# Mutating a nanobody against a FeoA-like domain

The target is the ferrous iron transporter FeoA-like domain-containing protein from Eubacteriales.

Target sequence: MEGVGCMPLTMAREGEENVIKKIGGREETRQFLENLGFVSGGTVTVISEINGNMIVNVKDSRVAIGKDMANHIMV

Starting nanobody, numbered sequentially along the chain: QVQLVESGGGLVQAGGSLRLSCAASGIELRYFNVAWYRQDPGKQRALVARISHTGSTDYDDSVKGRFTISRDNAKNTVHLQMNSLKPEDTAVYYCNAAVVAGPDEYWGQGTQVTVSS

A model of the two together, with the target as the first chain:
């Protein structure tokens, strides 16, 4: 039931670069993710998933984030 | 499966040094925030030192200038160099790896450090 052309990062394919459309959630969550480099118009790639944690590439840096946080990153 | 294994603890005289190591399998520590905690009997674990995914470090005031946290990405390890040890440094030391965003974290089983007079 997700809309065409907008999905949470948790549904993105590994290895595929995506453009971030928006960051959801409360203001505190959005600000936190933006400070890590997750910004609208920026890119993000899912590298792998381990025990429910996602390794993602953002701003040429790889970081581990939780699925709840990745669900706020709409691509 | 994710596993963190601490090593390098033991018995040392006051003024001596120890180097703790945290080796990871199942994750690459370079993508996580990693920290050393200590635990005294009957108390909550307390932060000793942390190294962020970007390499920034932070220390409890009681260990500044004596302890150094470092990361070796090639060996997938994090270390705590403990110099000028004091009896009050005696505790079980734990390695912790936390996701950069979210609540998920992993813990080792701890290594005993005992500093005698």
């Amino acid at each position: 039931m997700e809309g065409v052309g907008c999905m949470p990062l948790t549904m993105a394919r590994e290895g595929e670069e995506n453009v971030i459309k928006k960051i959801g959630g409360r203001e505190e969550t959005r600000q936190f993710l933006e400070n890590l480099g997750f910004v609208s118009g920026g890119t993000v790639t899912v590298i792998s998933e381990i025990n429910g944690n996602m390794i993602v590439n953002v701003k040429d840096s790889r970081v581990a984030i939780g699925k709840d946080m990745a669900n706020h990153i709409m691509v | 499966q994710v596993q963190l294994v601490e090593s390098g603890g033991g018995l040392v005289q006051a003024g001596g040094s120890l180097r703790l190591s945290c080796a990871a399998s199942g994750i690459e520590l370079r993508y996580f925030n990693v920290a050393w905690y200590r635990q005294d009997p009957g108390k909550q674990r307390a932060l000793v030192a942390r190294i962020s995914h970007t390499g920034s470090t932070d220390y409890d005031d009681s260990v500044k200038g004596r302890f150094t946290i470092s990361r070796d990405n090639a060996k997938n390890t994090v270390h705590l160099q403990m110099n000028s040890l004091k009896p009050e440094d005696t505790a079980v030391y734990y390695c912790n790896a936390a996701v950069v965003a979210g609540p998920d974290e992993y813990w080792g089983q701890g290594t005993q450090v005992t500093v005698s007079s």

All structures and effects on binding described here are computed, not measured in a laboratory.

## Step 1: Y31Q + V100I

Once Y31Q + V100I is introduced, the predicted interaction strengthens, and this variant becomes the current lead. In CDR1, Q31 keeps the tyrosine's contacts with target I55, R62 and V63. In CDR3, I100 still rests against target L36 and V63 and now also reaches I65. Both positions retain backbone hydrogen bonds to target A64.

Elsewhere, binder D104 gains contact with target N53, while binder Y106 loses its hydrogen bond to N53 and binder A101 loses contact with target F32. Isoleucine's extra carbon may fill the hydrophobic patch better, but neither mutation is tested alone.

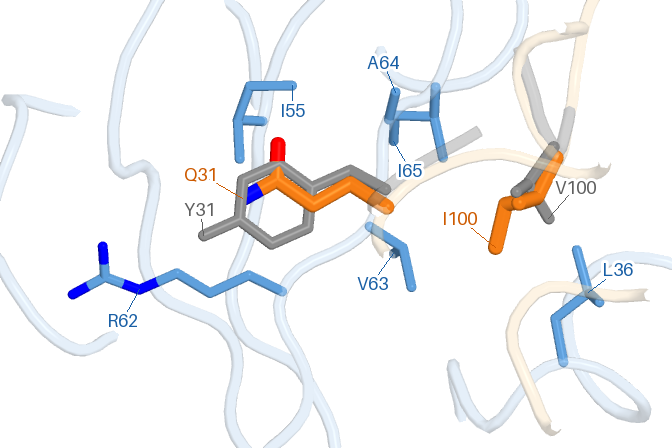
Y31Q + V100I, with old side chains in gray, new ones in orange, and target L36, I55, R62, V63, A64 and I65 in blue. These views use one predicted model apiece and draw its polar contacts as dashes; the description keeps to bonds found in a majority of the models.

## Step 2: F32W + I100A

The binder bearing F32W + I100A falls far below the current lead in predicted binding. W32 touches target A64 as phenylalanine did, and binder A101 regains target F32. However, A100 keeps only its backbone bond, giving up L36, V63 and I65 on the target. That lost packing is a likely cause, though tryptophan may contribute.

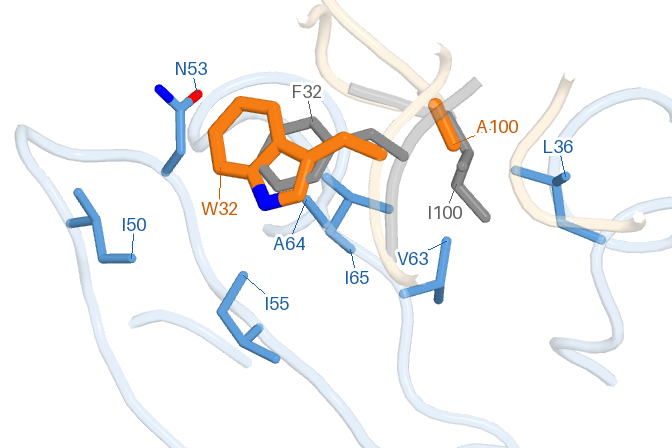
F32W + I100A with target L36, V63, A64 and I65.

## Step 3: V99Y

Introduced into the current lead, V99Y produces a large loss in predicted binding. Binder V99 sits against target N53, A64 and I65, whereas the tyrosine variant cannot be placed confidently. A space that suits a compact valine may be too tight for a ring.

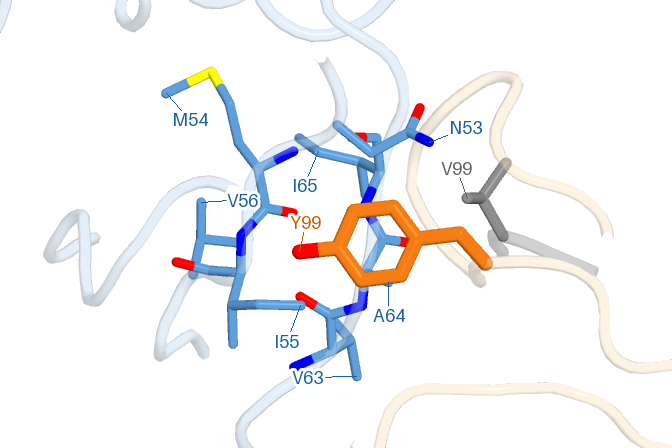
V99Y, overlaid on the earlier pose, with target N53, A64 and I65.

## Step 4: I100K + A101Y

What I100K + A101Y does is sharply reduce predicted binding, leaving no reliable pose. Lysine brings a charge to the binder position facing hydrophobic target L36, V63 and I65. Tyrosine adds bulk where binder A101 nestles against target I65 and M69. Either could be responsible.

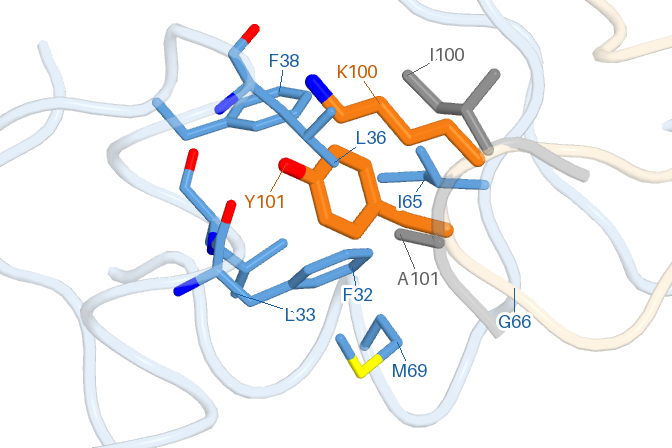
I100K + A101Y, overlaid on the earlier pose, with target F32, L36, I65 and M69.

## Step 5: A101P

With A101P in place, the modelled interaction weakens greatly and the binder's position becomes uncertain. Besides touching target I65 and M69, A101 forms a backbone hydrogen bond with target G66. Proline has no amide hydrogen and restricts the backbone, so it may disrupt this pairing.

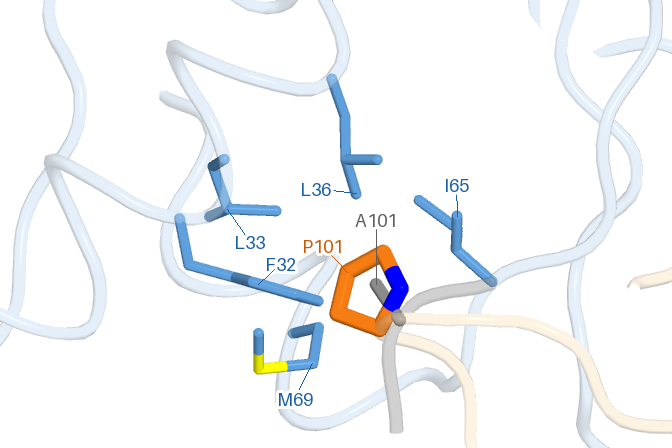
A101P, overlaid on the earlier pose, with target F32, I65 and M69.

## Step 6: I27P + I100M

The I27P + I100M variant is predicted to underperform the current lead badly, and it has no dependable pose. Binder I27 in CDR1 leans on target I50, and proline could reshape that loop. Methionine swaps the branched I100 for a longer, flexible chain. This step cannot separate the two effects.

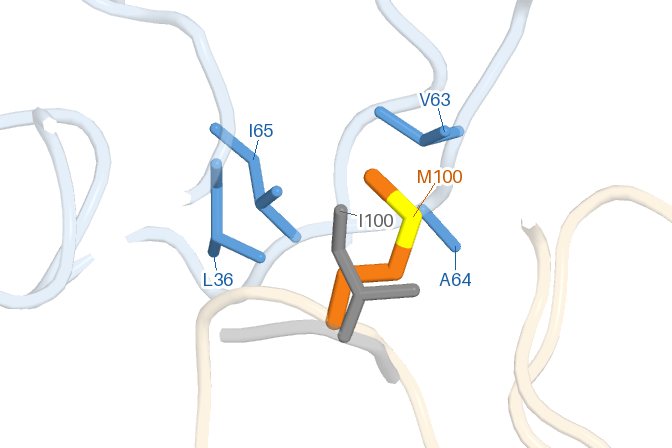
I100M, overlaid on the earlier pose, with target L36, V63, A64 and I65.

## Step 7: Y106I

Y106I produces a steep loss in computed binding, with no trustworthy placement. In the current lead, Y106 of CDR3 hydrogen-bonds to N51 in a target loop. Isoleucine offers neither a hydroxyl nor an aromatic ring, so the loss could reflect that contact or the ring's support of CDR3.

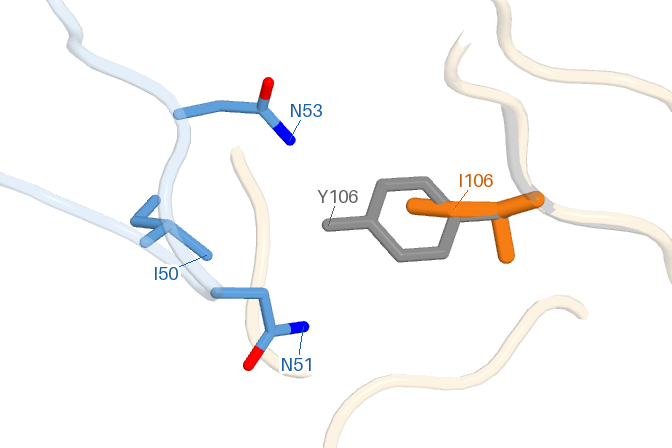
Y106I, overlaid on the earlier pose, with target I50, N51 and N53.

## Step 8: G102Y

The predicted effect of G102Y is to reduce binding greatly, and the complex becomes uncertain. Binder G102 only grazes target M69, so lost packing explains little. Glycine may instead allow a CDR3 turn that tyrosine cannot adopt or fit into.

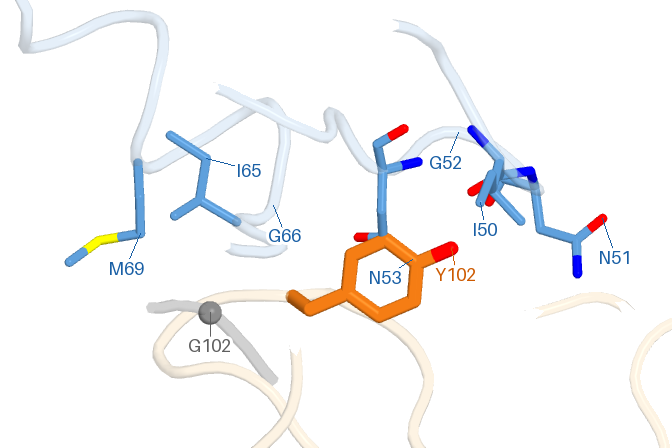
G102Y, overlaid on the earlier pose, with target N53, I65, G66 and M69.

## Step 9: H53K

Once H53K is introduced, the predicted interaction becomes much weaker and no clear pose emerges. H53 in the binder's CDR2 lies against target V63. A flat ring plausibly covers this nonpolar side chain better than a flexible, charged lysine.

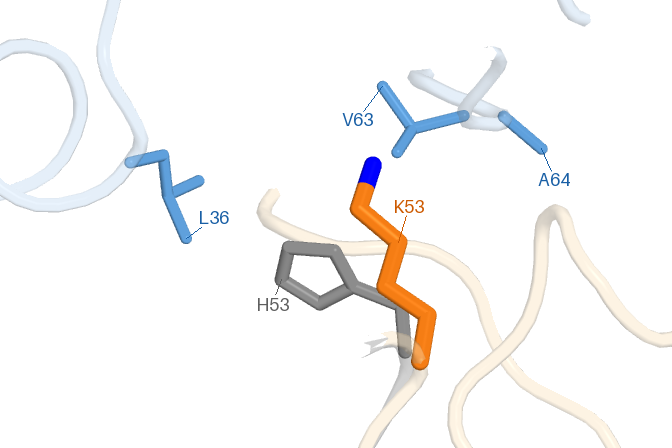
H53K, overlaid on the earlier pose, with target L36, V63 and A64.

## Step 10: D104S

The binder bearing D104S outperforms the current lead in predicted binding and replaces it. Serine keeps the hydrogen bond that aspartate makes to target N53 but no longer packs against it, and binder Y106 loses its bond to target N51. These contacts do not explain the gain. One possibility is that a neutral side chain is cheaper to strip of water than a charged one.

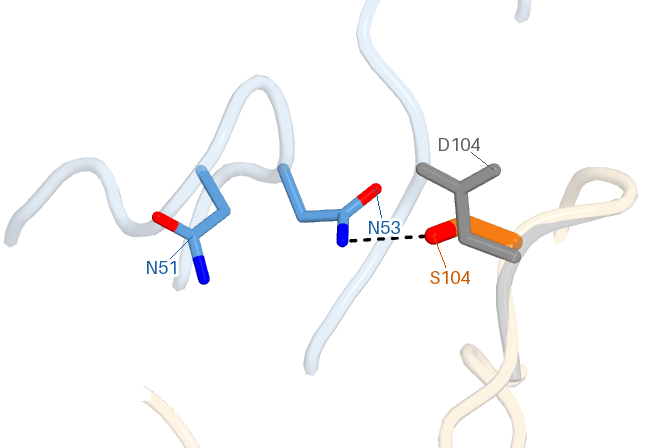
D104S with target N51 and N53.

## Step 11: F32Y

Introduced into the current lead, F32Y produces a gain in predicted binding and is carried forward. The binder's ring still rests on target A64, and the bond from binder Y106 to target N51 returns. The added hydroxyl shows no hydrogen bond to the target, so its benefit may be indirect.

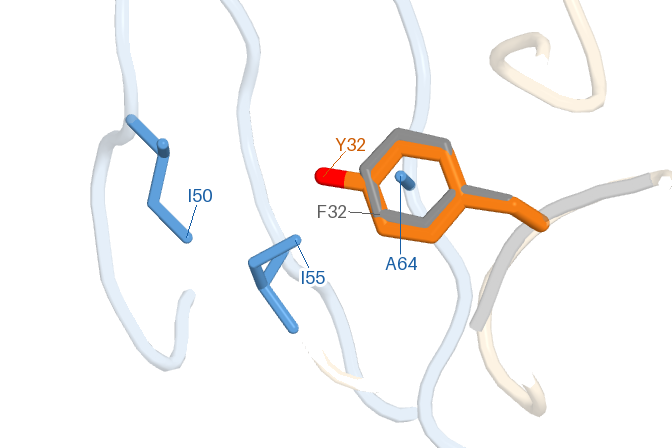
Binder F32Y with target I50, I55 and A64.

## Step 12: G102R + Y106T

What G102R + Y106T does is cut predicted binding severely, with no convincing pose. Arginine replaces the tiny binder residue beside target M69, and threonine is probably too short to reach target N51 as tyrosine does. Both positions also resist substitution in steps 7 and 8, so either mutation may suffice.

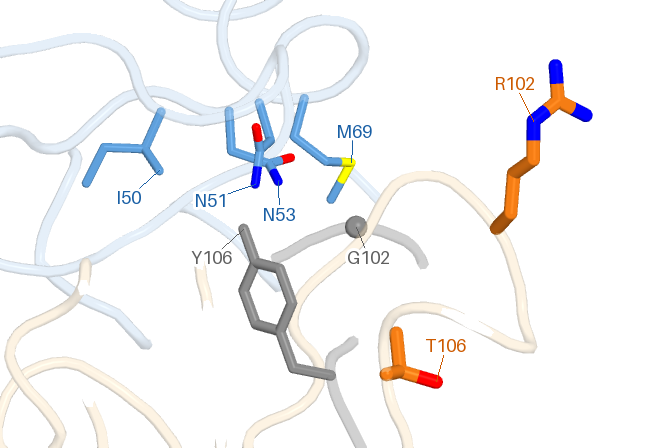
G102R + Y106T, overlaid on the earlier pose, with target N51, N53 and M69.

## Step 13: Y32H

With Y32H, the computed interaction weakens drastically and the binder cannot be positioned reliably. Phenylalanine and tyrosine both pack against target A64 from this position. Histidine's smaller, more polar ring may cover that surface poorly.

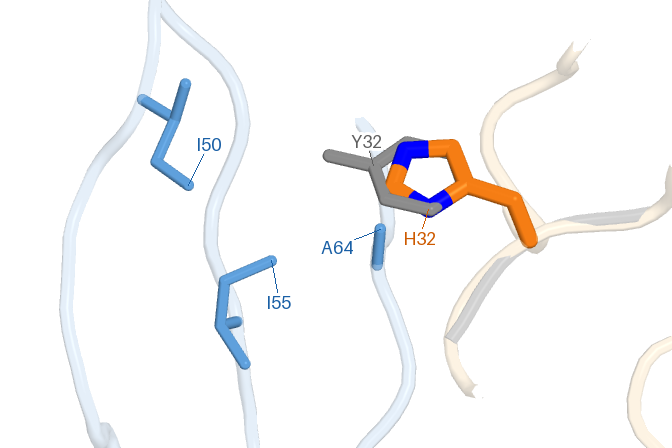
Y32H, overlaid on the earlier pose, with target I50, I55 and A64.

## Step 14: I100M

The binder bearing I100M alone does far worse than the current lead in the prediction, again without a settled pose. Methionine is hydrophobic, so that property appears insufficient against target L36, V63 and I65. Isoleucine's branching next to the backbone may also help hold the extended shape that pairs with target A64.

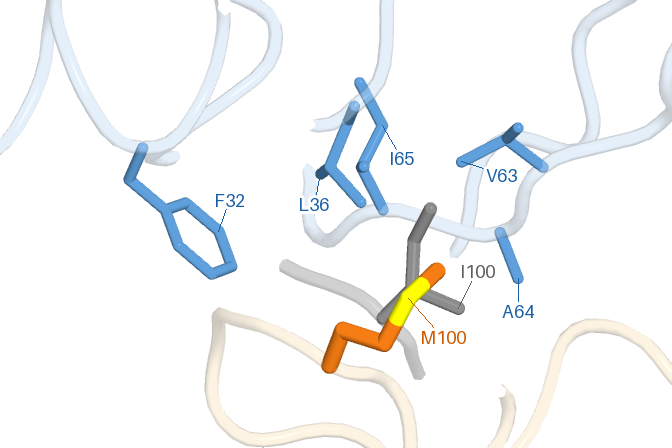
I100M with target F32, L36, V63, A64 and I65.

## Step 15: Y32M + I100F

Y32M + I100F produces a large loss in modelled binding and leaves the pose unresolved. The binder loses its ring over target A64 and gains one that may crowd target L36, V63 and I65. The blame cannot be divided between them.

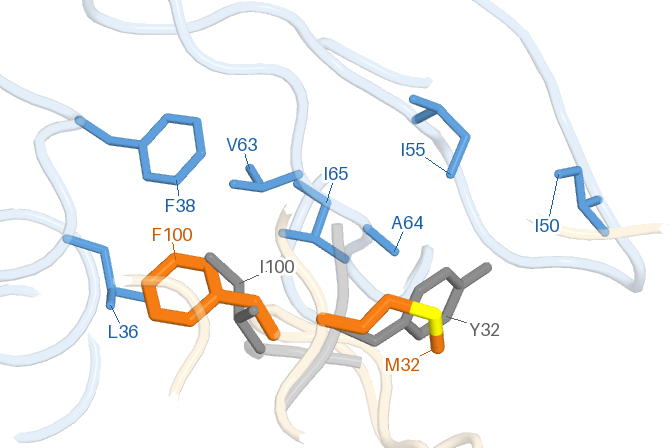
Y32M + I100F, overlaid on the earlier pose, with target L36, V63, A64 and I65.

## Step 16: R30E + I100L

The effect of R30E + I100L is to lower predicted binding sharply. Binder E30, like the arginine before it, only brushes target R62, so the opposite charges form no evident salt bridge. L100 keeps target L36, V63 and the backbone bond to A64 but loses I65. Leucine's different branching may fit less well, although the charge reversal could also matter.

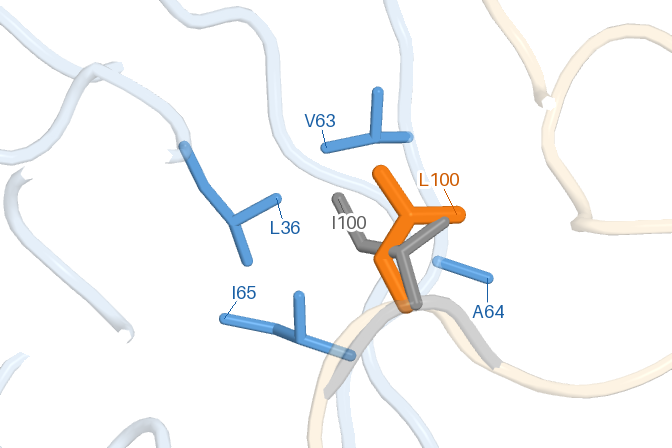
I100L with target L36, V63, A64 and I65.

## Step 17: I27D

Once I27D is introduced, the predicted interaction is far weaker and no pose is well supported. Binder I27 makes a hydrophobic contact with target I50. Aspartate would put a charge against that nonpolar side chain, which is probably costly.

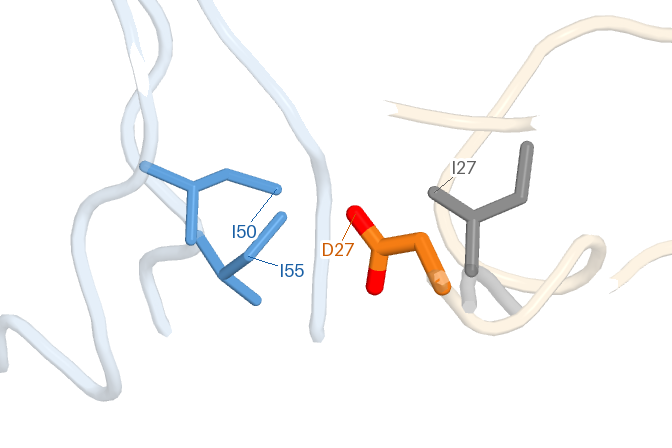
I27D, overlaid on the earlier pose, with target I50 and I55.

## Step 18: I100T

The binder bearing I100T trails the current lead by a wide margin in predicted binding. T100 holds no consistent contact with the target, whereas isoleucine engages L36, V63, A64 and I65. Threonine is branched like valine and isoleucine but carries a hydroxyl, which suggests that the site needs nonpolar character as well as shape.

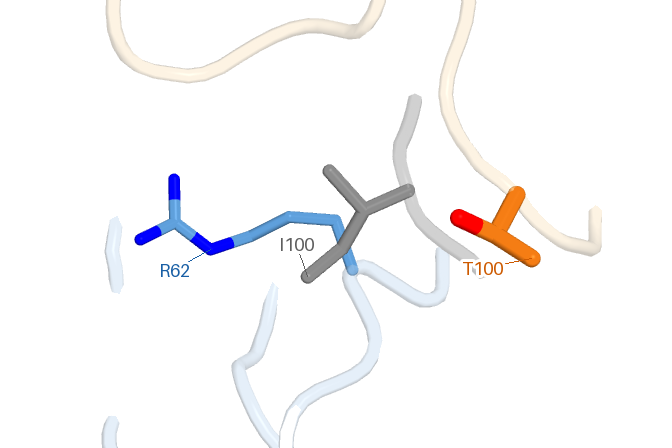
I100T, with the earlier binder overlaid on the new pose, and target R62.

## What the predictions favor

The best design comes from step 11 and carries Y31Q + F32Y + V100I + D104S. Its interface is modelled confidently, and its predicted binding is far better than that of the starting nanobody.

Final sequence: QVQLVESGGGLVQAGGSLRLSCAASGIELRQYNVAWYRQDPGKQRALVARISHTGSTDYDDSVKGRFTISRDNAKNTVHLQMNSLKPEDTAVYYCNAAVIAGPSEYWGQGTQVTVSS

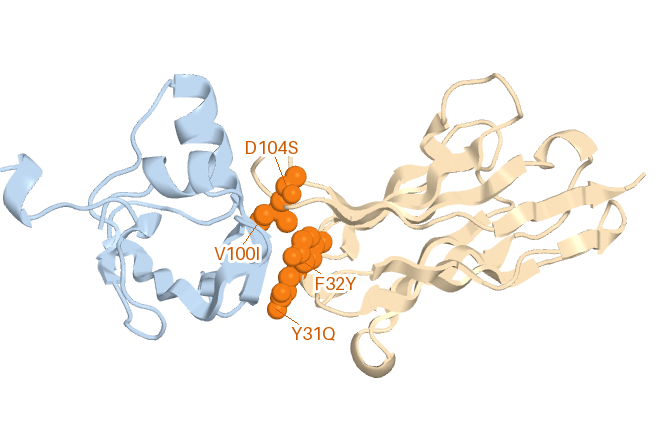
The final complex, with the target in pale blue, the binder in pale orange and the mutated side chains as orange spheres.

The predictions favor a binder that grips the target's R62–I65 strand and the adjoining G66, with backbone hydrogen bonds from binder positions 31 and 100 to A64 and from 101 to G66. Position 100 appears to need a nonpolar side chain branched next to the backbone, with isoleucine spanning target L36, V63 and I65. Its neighbors do best left compact: V99, G102, and A101, which in the final model touches target F32, I65 and M69.

Around this core, the models favor binder I27 against target I50, Y32 over target A64 and H53 against target V63, while glutamine is accommodated at position 31. At the polar edge, they favor binder S104 and Y106, which hydrogen-bond to target N53 and N51 respectively.

The changes to avoid, on these predictions, are bulky rings at binder positions 99 and 102, proline at 101, charges facing hydrophobic target residues, methionine or threonine at 100, and loss of the six-membered rings at 32 and 106.